The starting design is a 119-residue nanobody that sits against thiamine biosynthesis protein ThiS from Verrucomicrobiota, using all three CDR loops and part of its framework. None of the binders here has been made or tested, so every structure and binding effect is a prediction.

Target sequence: MKTVTVNGQPREVAASTAAELVEELGLPAPTVLVEINGKALHRSEWPTEAISEGGVIEILRVSAGG

Starting design: QVQLVESGGGLVQPGGSLRLSCAASGSISSMYSVGWYRQAPGEQRESVASMNSGGKTYYADSVKGRFTISRDNAKNTVALQMNSLKPEDTAVYYCHALGLYRGTLVDYWGQGTQVTVSS

Folding the sequences together gives this model.
Amino acid sequence: MKTVTVNGQPREVAASTAAELVEELGLPAPTVLVEINGKALHRSEWPTEAISEGGVIEILRVSAGG
Amino acid sequence: QVQLVESGGGLVQPGGSLRLSCAASGSISSMYSVGWYRQAPGEQRESVASMNSGGKTYYADSVKGRFTISRDNAKNTVALQMNSLKPEDTAVYYCHALGLYRGTLVDYWGQGTQVTVSS
């Protein structure tokens, strides 16, 4: 487990990559965008972008439905 | 808005078992993930176990093989079966859910239930 911040909230996660984090949180991948430490990620980067201890993560919902 | 209420905490001897339960006022099946955290005095709150919407489970290394998270959508409850308890498991245990409110990710927390493992 590592401690990260997600949308301003401290959270412990097992995930090692952005893709694993989205899965762990149960988020529908098509509906979200991920930023790590100020870097906006393209979805193709999710499987390889590392989650580090103390990482600052922003998850934004794409407003495709409402 | 969802309210979470924990029960099942108490005093137990090392090697013993407890089952924590968390009742929700809203639908647990609509949550992205549900889980349990714990916090001992003077310590950071730590994740113990979680289950995502697809049913995949995640455990802290310190509890793997001893604790089991489960969800009962019909009863709208989340449970944590805690076996082979150790003094280091002593903490306040909090039920947690990750959901959506007005387009924003929201963490819901229970009030906590004390678990004390001591001879």
């Amino acid at each position: 487990m590592k401690t990260v911040t997600v949308n301003g909230q401290p959270r412990e996660v097992a995930a090692s990559t952005a893709a694993e984090l989205v899965e762990e949180l149960g988020l529908p991948a098509p509906t979200v965008l991920v930023e790590i430490n100020g870097k906006a990620l393209h979805r193709s980067e999710w499987p390889t972008e590392a989650i580090s201890e103390g990482g600052v993560i922003e998850i934004l919902r794409v407003s495709a439905g409402g | 808005q969802v309210q979470l209420v924990e029960s099942g905490g108490g005093l137990v001897q090392p090697g013993g078992s407890l089952r924590l339960s968390c009742a929700a006022s809203g639908s647990i099946s609509s949550m992205y993930s549900v889980g349990w955290y714990r916090q001992a005095p003077g310590e950071q709150r730590e994740s113990v176990a979680s289950m995502n919407s697809g049913g995949k489970t995640y455990y802290a290394d310190s509890v793997k093989g001893r604790f089991t998270i489960s969800r009962d959508n019909a009863k709208n409850t989340v449970a944590l079966q805690m076996n082979s308890l150790k003094p280091e498991d002593t903490a306040v245990y909090y039920c947690h859910a990750l959901g959506l409110y007005r387009g924003t990710l929201v963490d819901y927390w229970g009030q906590g239930t004390q678990v004390t493992v001591s001879s």

Residues are numbered sequentially along each chain, not by an antibody scheme. Much of the binder gathers around target residues E23 to P28, where a helix runs into a loop. In CDR1, Y32 lies against that loop. In CDR2, N52 and S53 hydrogen-bond to the target backbone, K56 pairs with target E23, and Y58 rests on target E24. CDR3 lays three leucines on the target and pairs D107 with target R11. In the framework, S47 makes a backbone hydrogen bond to target E12, with the binder's like-charged E46 nearby.

Each step makes one substitution in the working design, the best binder so far.

## Step 1: G103L

Could G103L, at a CDR3 glycine that only grazes target R61, weaken the interaction? That is unlikely; predicted binding stays similar. The leucine rests on target A64 without evident benefit, so the glycine stays.

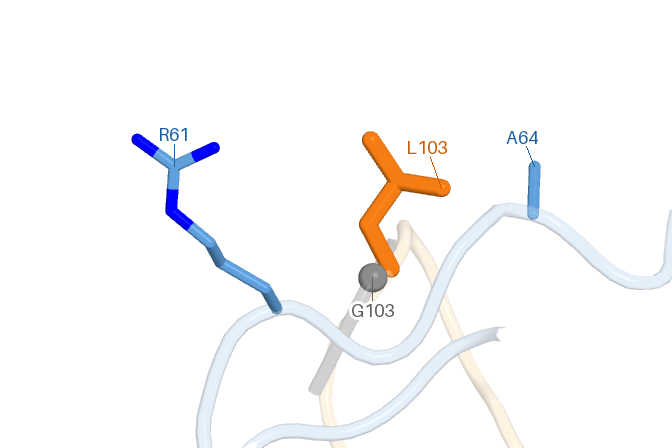
G103L near target R61 and A64, with the old residue in gray, the new in orange and the target's in blue. These views use one predicted model apiece and draw its polar contacts as dashes; the text goes by what most predictions agree on, which may be fewer bonds.

## Step 2: Y32R

Binder Y32 lies against target G26, L27 and P28, so how does Y32R affect affinity? Predicted affinity increases, and Y32R enters the working design. The arginine stays against G26 and hydrogen-bonds to its backbone, while binder L100 gains contact with target P28. A long, flexible hydrogen-bond donor probably suits this loop's exposed backbone.

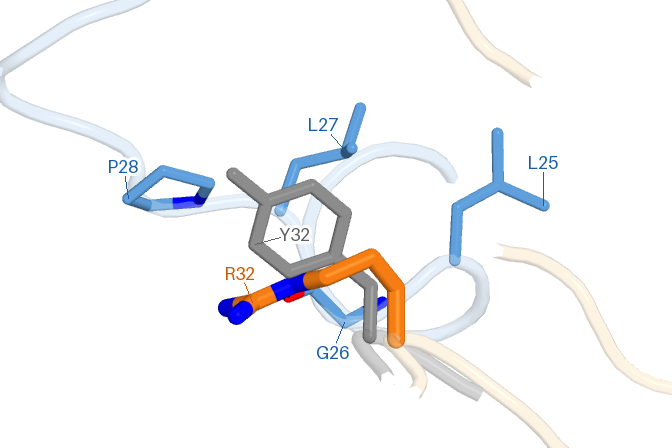
Y32R beside target L25, G26, L27 and P28.

## Step 3: Y58S

Is Y58S, which removes the CDR2 ring resting on target E24, expected to increase affinity? No; a large decrease is expected, and Y58 stays. The variant cannot be placed reliably on the target, suggesting that serine is too small to replace the ring's broad packing surface.

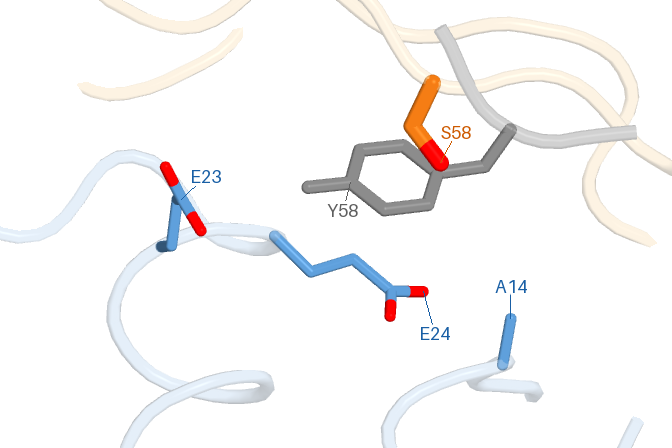
Y58S with target A14, E23 and E24.

## Step 4: K56F

Could K56F, replacing the CDR2 lysine that forms a salt bridge with target E23, weaken the interaction? Yes, it is predicted to weaken it greatly, and K56 is kept. No dependable binding arrangement emerges. A bulky, nonpolar ring is probably a poor neighbor for this acidic part of the helix.

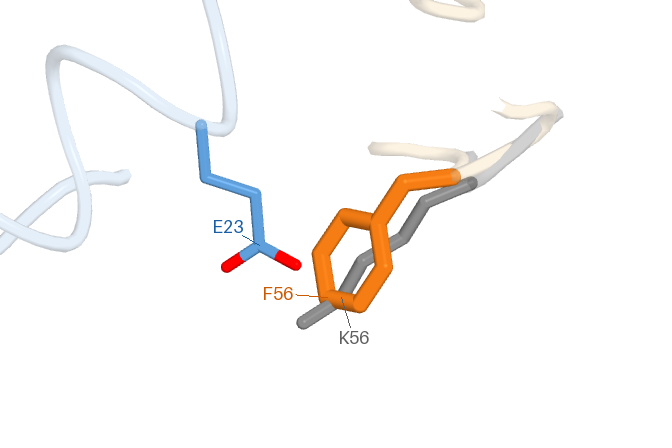
K56F laid onto the earlier design's pose, beside target E23.

## Step 5: L100R

What does L100R do to affinity, given that this CDR3 leucine rests on target P28? Computed affinity decreases, and the substitution is dropped. The arginine finds no lasting contact. This position touches target R61 in the starting design, so a positive charge may be unwelcome here.

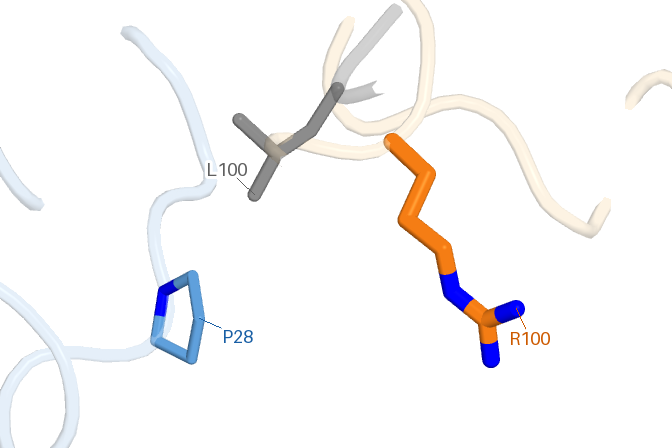
L100R next to target P28.

## Step 6: N52S

Binder N52 in CDR2 hydrogen-bonds to the backbone of target E23; is N52S expected to increase affinity? No; little change is expected, and N52 stays. The serine sits against target E24, while both the hydrogen bond and binder K56's salt bridge to E23 disappear. Either the new contact compensates or those polar links contribute little.

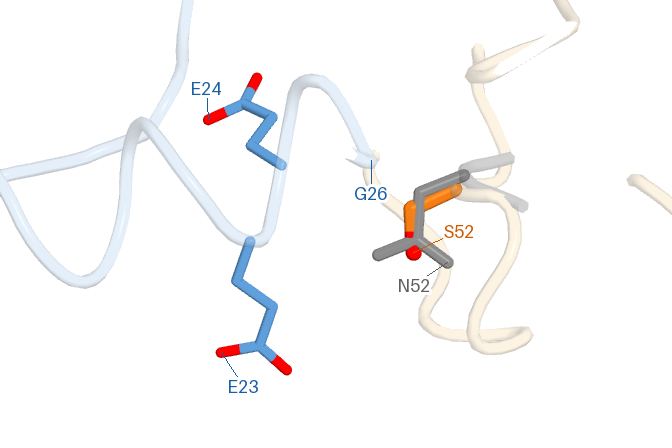
N52S with target E23, E24 and G26.

## Step 7: N52H

Could N52H, at the same link to the target E23 backbone, weaken the interaction? Yes, modelled binding is much weaker, so the asparagine remains. The binder has no well-defined placement. Since serine is tolerated without the hydrogen bond, the likelier problem is fitting a ring against the end of the helix.

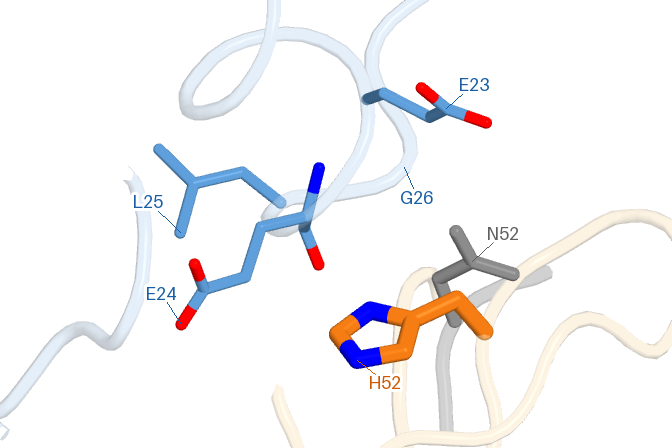
N52H beside target E23, E24, L25 and G26.

## Step 8: G103N

How does affinity respond to G103N, at the glycine that brushes target R61? There is no discernible effect in the prediction, and G103 stays. The asparagine lies against R61. With leucine also neutral, this position seems to have room for a side chain but little need of one.

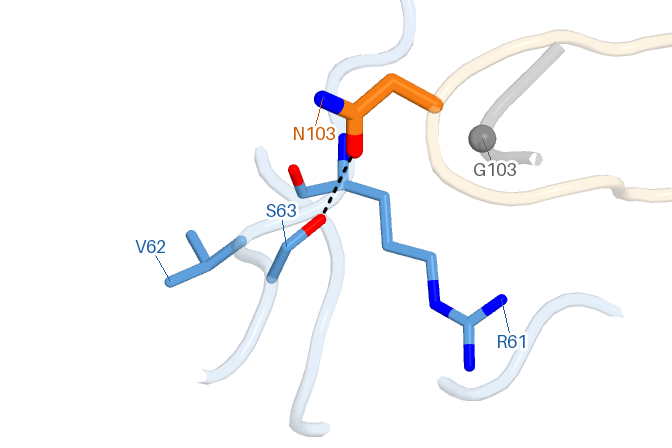
G103N near target R61, V62 and S63.

## Step 9: L105V

Binder L105 in CDR3 now only skims target V6, N7, R11 and L27; is L105V expected to increase affinity? No; a steep decrease is expected, and L105 is retained. The modelled complex becomes uncertain, which such light contacts do not explain. The shorter, beta-branched valine might alter the shape of CDR3.

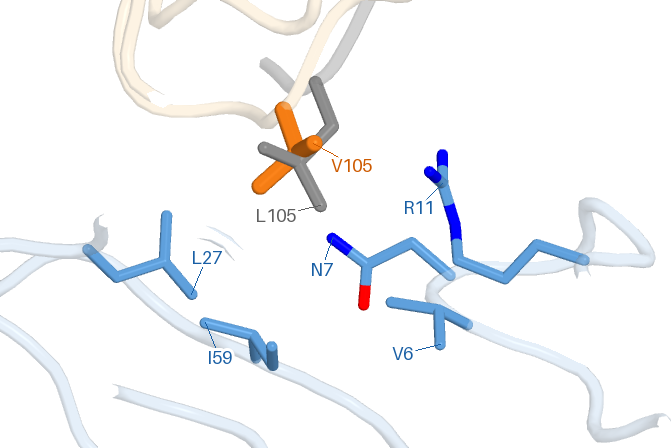
L105V among target V6, N7, R11, L27 and I59.

## Step 10: L98K

Could L98K, at the CDR3 leucine lying against target L25, weaken the interaction? Yes, the predicted loss is large, and L98 stays. The variant finds no convincing fit, plausibly because it brings a positive charge to a hydrophobic contact near target R11.

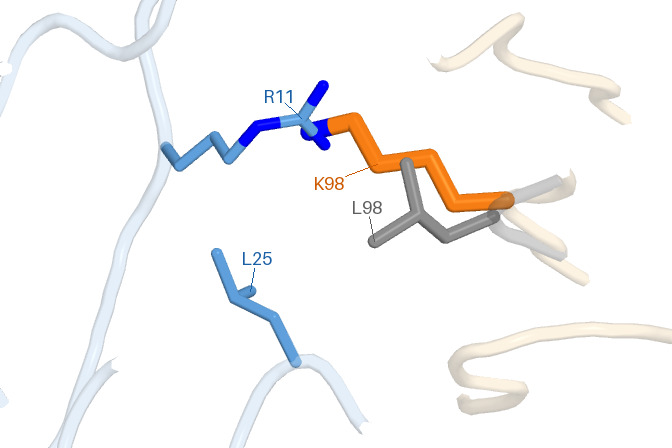
L98K laid onto the earlier design's pose, with target R11 and L25.

## Step 11: L98T

What is the effect of L98T on that same contact with target L25, and on affinity? Predicted affinity decreases, so the leucine is kept. Threonine hydrogen-bonds to target R11, and binder L100 gains contact with target L27. These apparently do not repay the lost hydrophobic packing on L25.

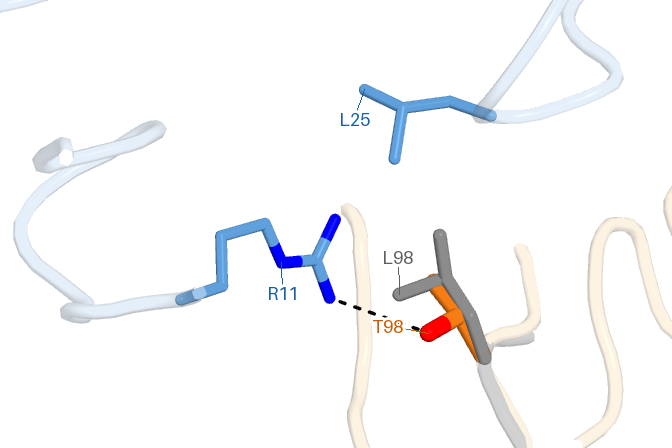
L98T with target R11 and L25.

## Step 12: S33V

Is S33V, at a CDR1 serine in faint contact with target E24 and L25, expected to increase affinity? Yes, an increase is expected, and S33V joins Y32R in the working design. The valine nestles against L25, probably giving that leucine a better nonpolar partner than a serine hydroxyl does.

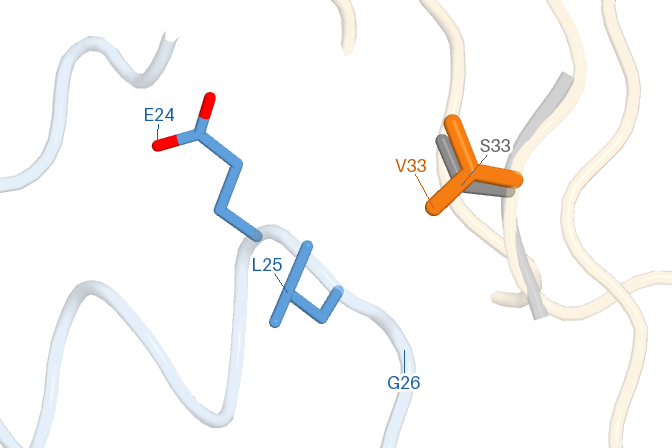
S33V beside target E24, L25 and G26.

## Step 13: H96R

Binder H96, at the base of CDR3, just reaches target R11; could H96R weaken the interaction? Yes, it is predicted to weaken it severely, and H96 stays. With no trustworthy placement, the cause is unclear, though a long, positive side chain could crowd its neighbors or repel R11.

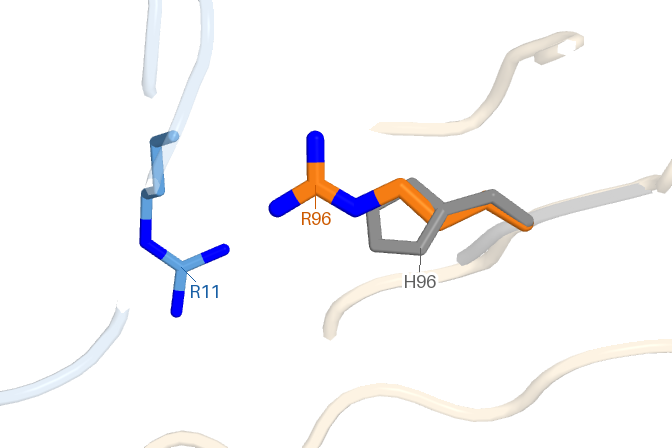
H96R laid onto the earlier design's pose, near target R11.

## Step 14: L100R with V33 present

With binder L100 still resting on target P28, how does L100R affect affinity now? Computed affinity again decreases, and the working design is unchanged. This time the arginine lies close to target R61, supporting the idea that like charges repel here.

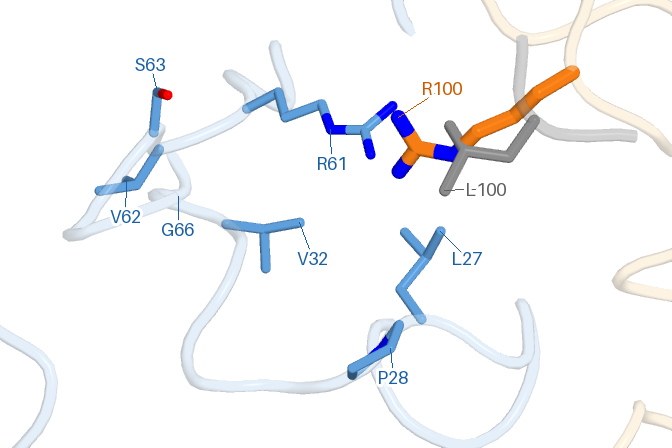
L100R with target residues including L27, P28 and R61.

## Step 15: L100D

Is L100D, which puts an acid in place of the leucine on target P28, expected to increase affinity? Yes, a gain is expected, and L100D is carried forward. The aspartate forms a salt bridge with target R61. Binder R32 shifts its packing from target G26 to L27 and P28, and also comes near R61. Charge complementarity would explain why aspartate helps where arginine hurts.

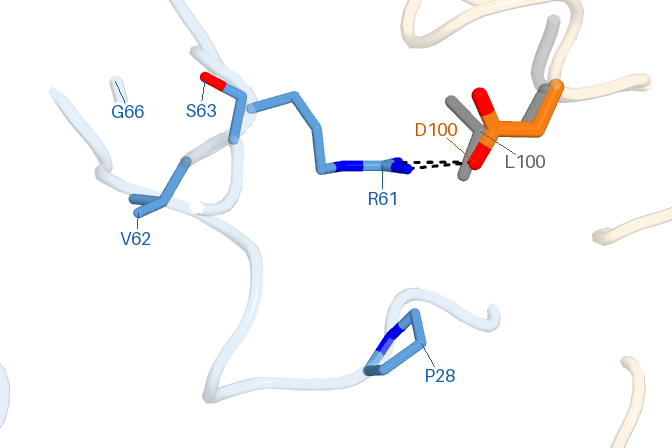
L100D with target P28, R61, V62, S63 and G66.

## Step 16: R32Q

Binder R32 hydrogen-bonds to the target G26 backbone and lies along L27 and P28, close to the like-charged R61. Could R32Q weaken the interaction? Yes, predicted binding falls sharply, so R32 stays. Glutamine touches G26 and L27 but lacks the hydrogen bond and the P28 contact. Together these seem to outweigh any relief from repulsion.

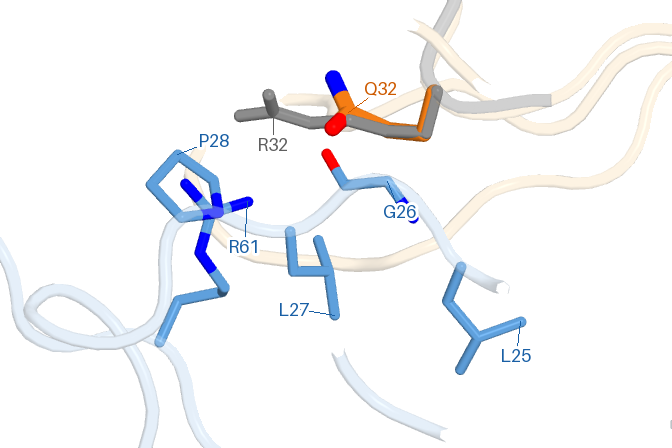
R32Q beside target L25 to P28 and R61.

## Step 17: L98F

Now that binder L98 only grazes target R11 and L25, what does L98F do to affinity? Modelled affinity decreases, and L98 remains. The ring presses on both residues, and binder L105 gains contact with target L27, I59 and R61, but binder R32 loses its packing on target P28. The added bulk may shift the binder away from a better fit.

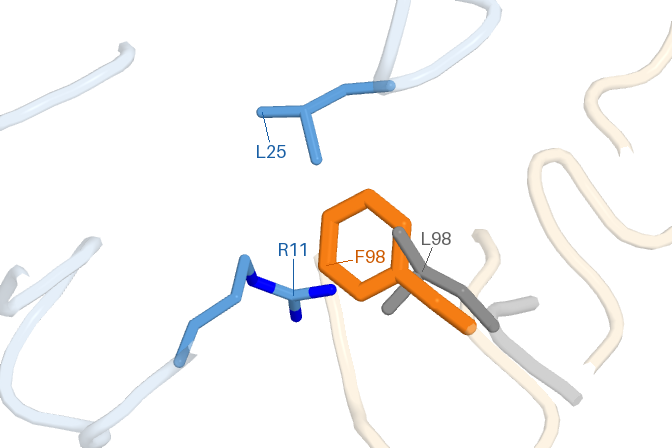
L98F with target R11 and L25.

## Step 18: H96R with D100 present

Is H96R expected to increase affinity in this working design, where the histidine still brushes target R11? No; a large decrease is again expected, and H96 is kept. The binder adopts a different pose, with the arginine hydrogen-bonding to the backbone of target A40 and L41 and resting on H42. The move suggests that arginine fits poorly in the original interface.

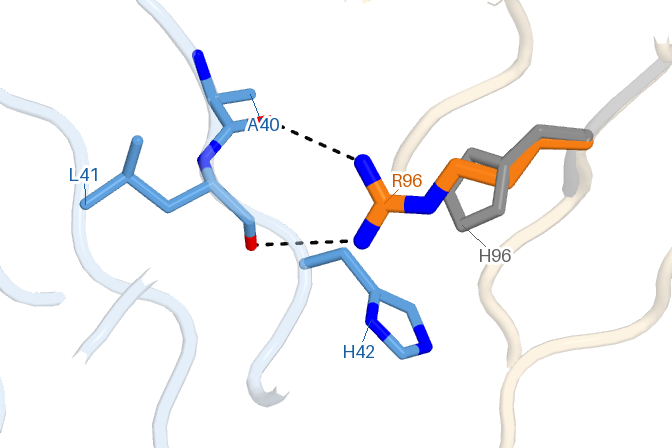
H96R near target A40, L41 and H42, with the old binder laid onto the new pose.

## What does this target want from a binder?

The best design overall is Y32R/S33V/L100D. It is predicted to bind far better than the starting design, and its interface is modelled with confidence.

Final design: QVQLVESGGGLVQPGGSLRLSCAASGSISSMRVVGWYRQAPGEQRESVASMNSGGKTYYADSVKGRFTISRDNAKNTVALQMNSLKPEDTAVYYCHALGDYRGTLVDYWGQGTQVTVSS

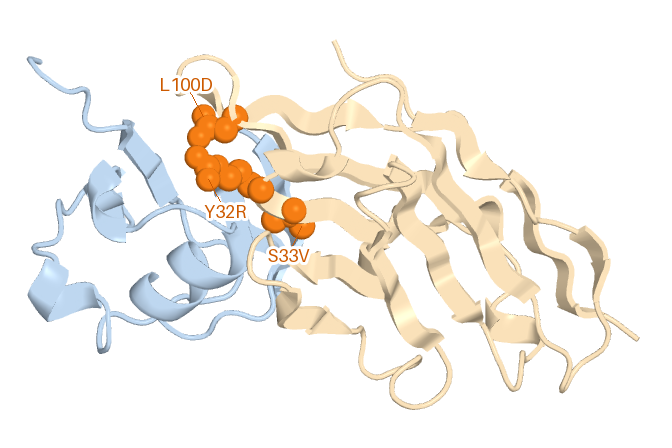
The final complex, with the target in pale blue, the binder in pale orange and the Y32R/S33V/L100D side chains as orange spheres.

The predictions favor a binder that covers target E23 to P28 and offers acids to the nearby arginines. Binder position 32 does best with arginine, which reaches the target G26 backbone while lying along L27 and P28. Position 33 suits a small hydrophobic valine against target L25. Position 100 suits aspartate opposite target R61, echoing the pairing of binder D107 with target R11, which persists but is never varied.

They also favor keeping the binder's aromatic Y58 and positive K56 by the acidic helix, leucines at 98 and 105, and histidine at 96, even where contacts look light. Position 52 accepts the compact, polar asparagine or serine, and position 103 tolerates both replacements tried.

The changes predicted to hurt are arginine at 96 or 100, lysine or threonine at 98, rings at 52, 56 or 98, and the shorter side chains tried at 32, 58 and 105. Extra contact alone is a poor guide: the predicted gains come where a side chain's chemistry matches the patch of target it faces.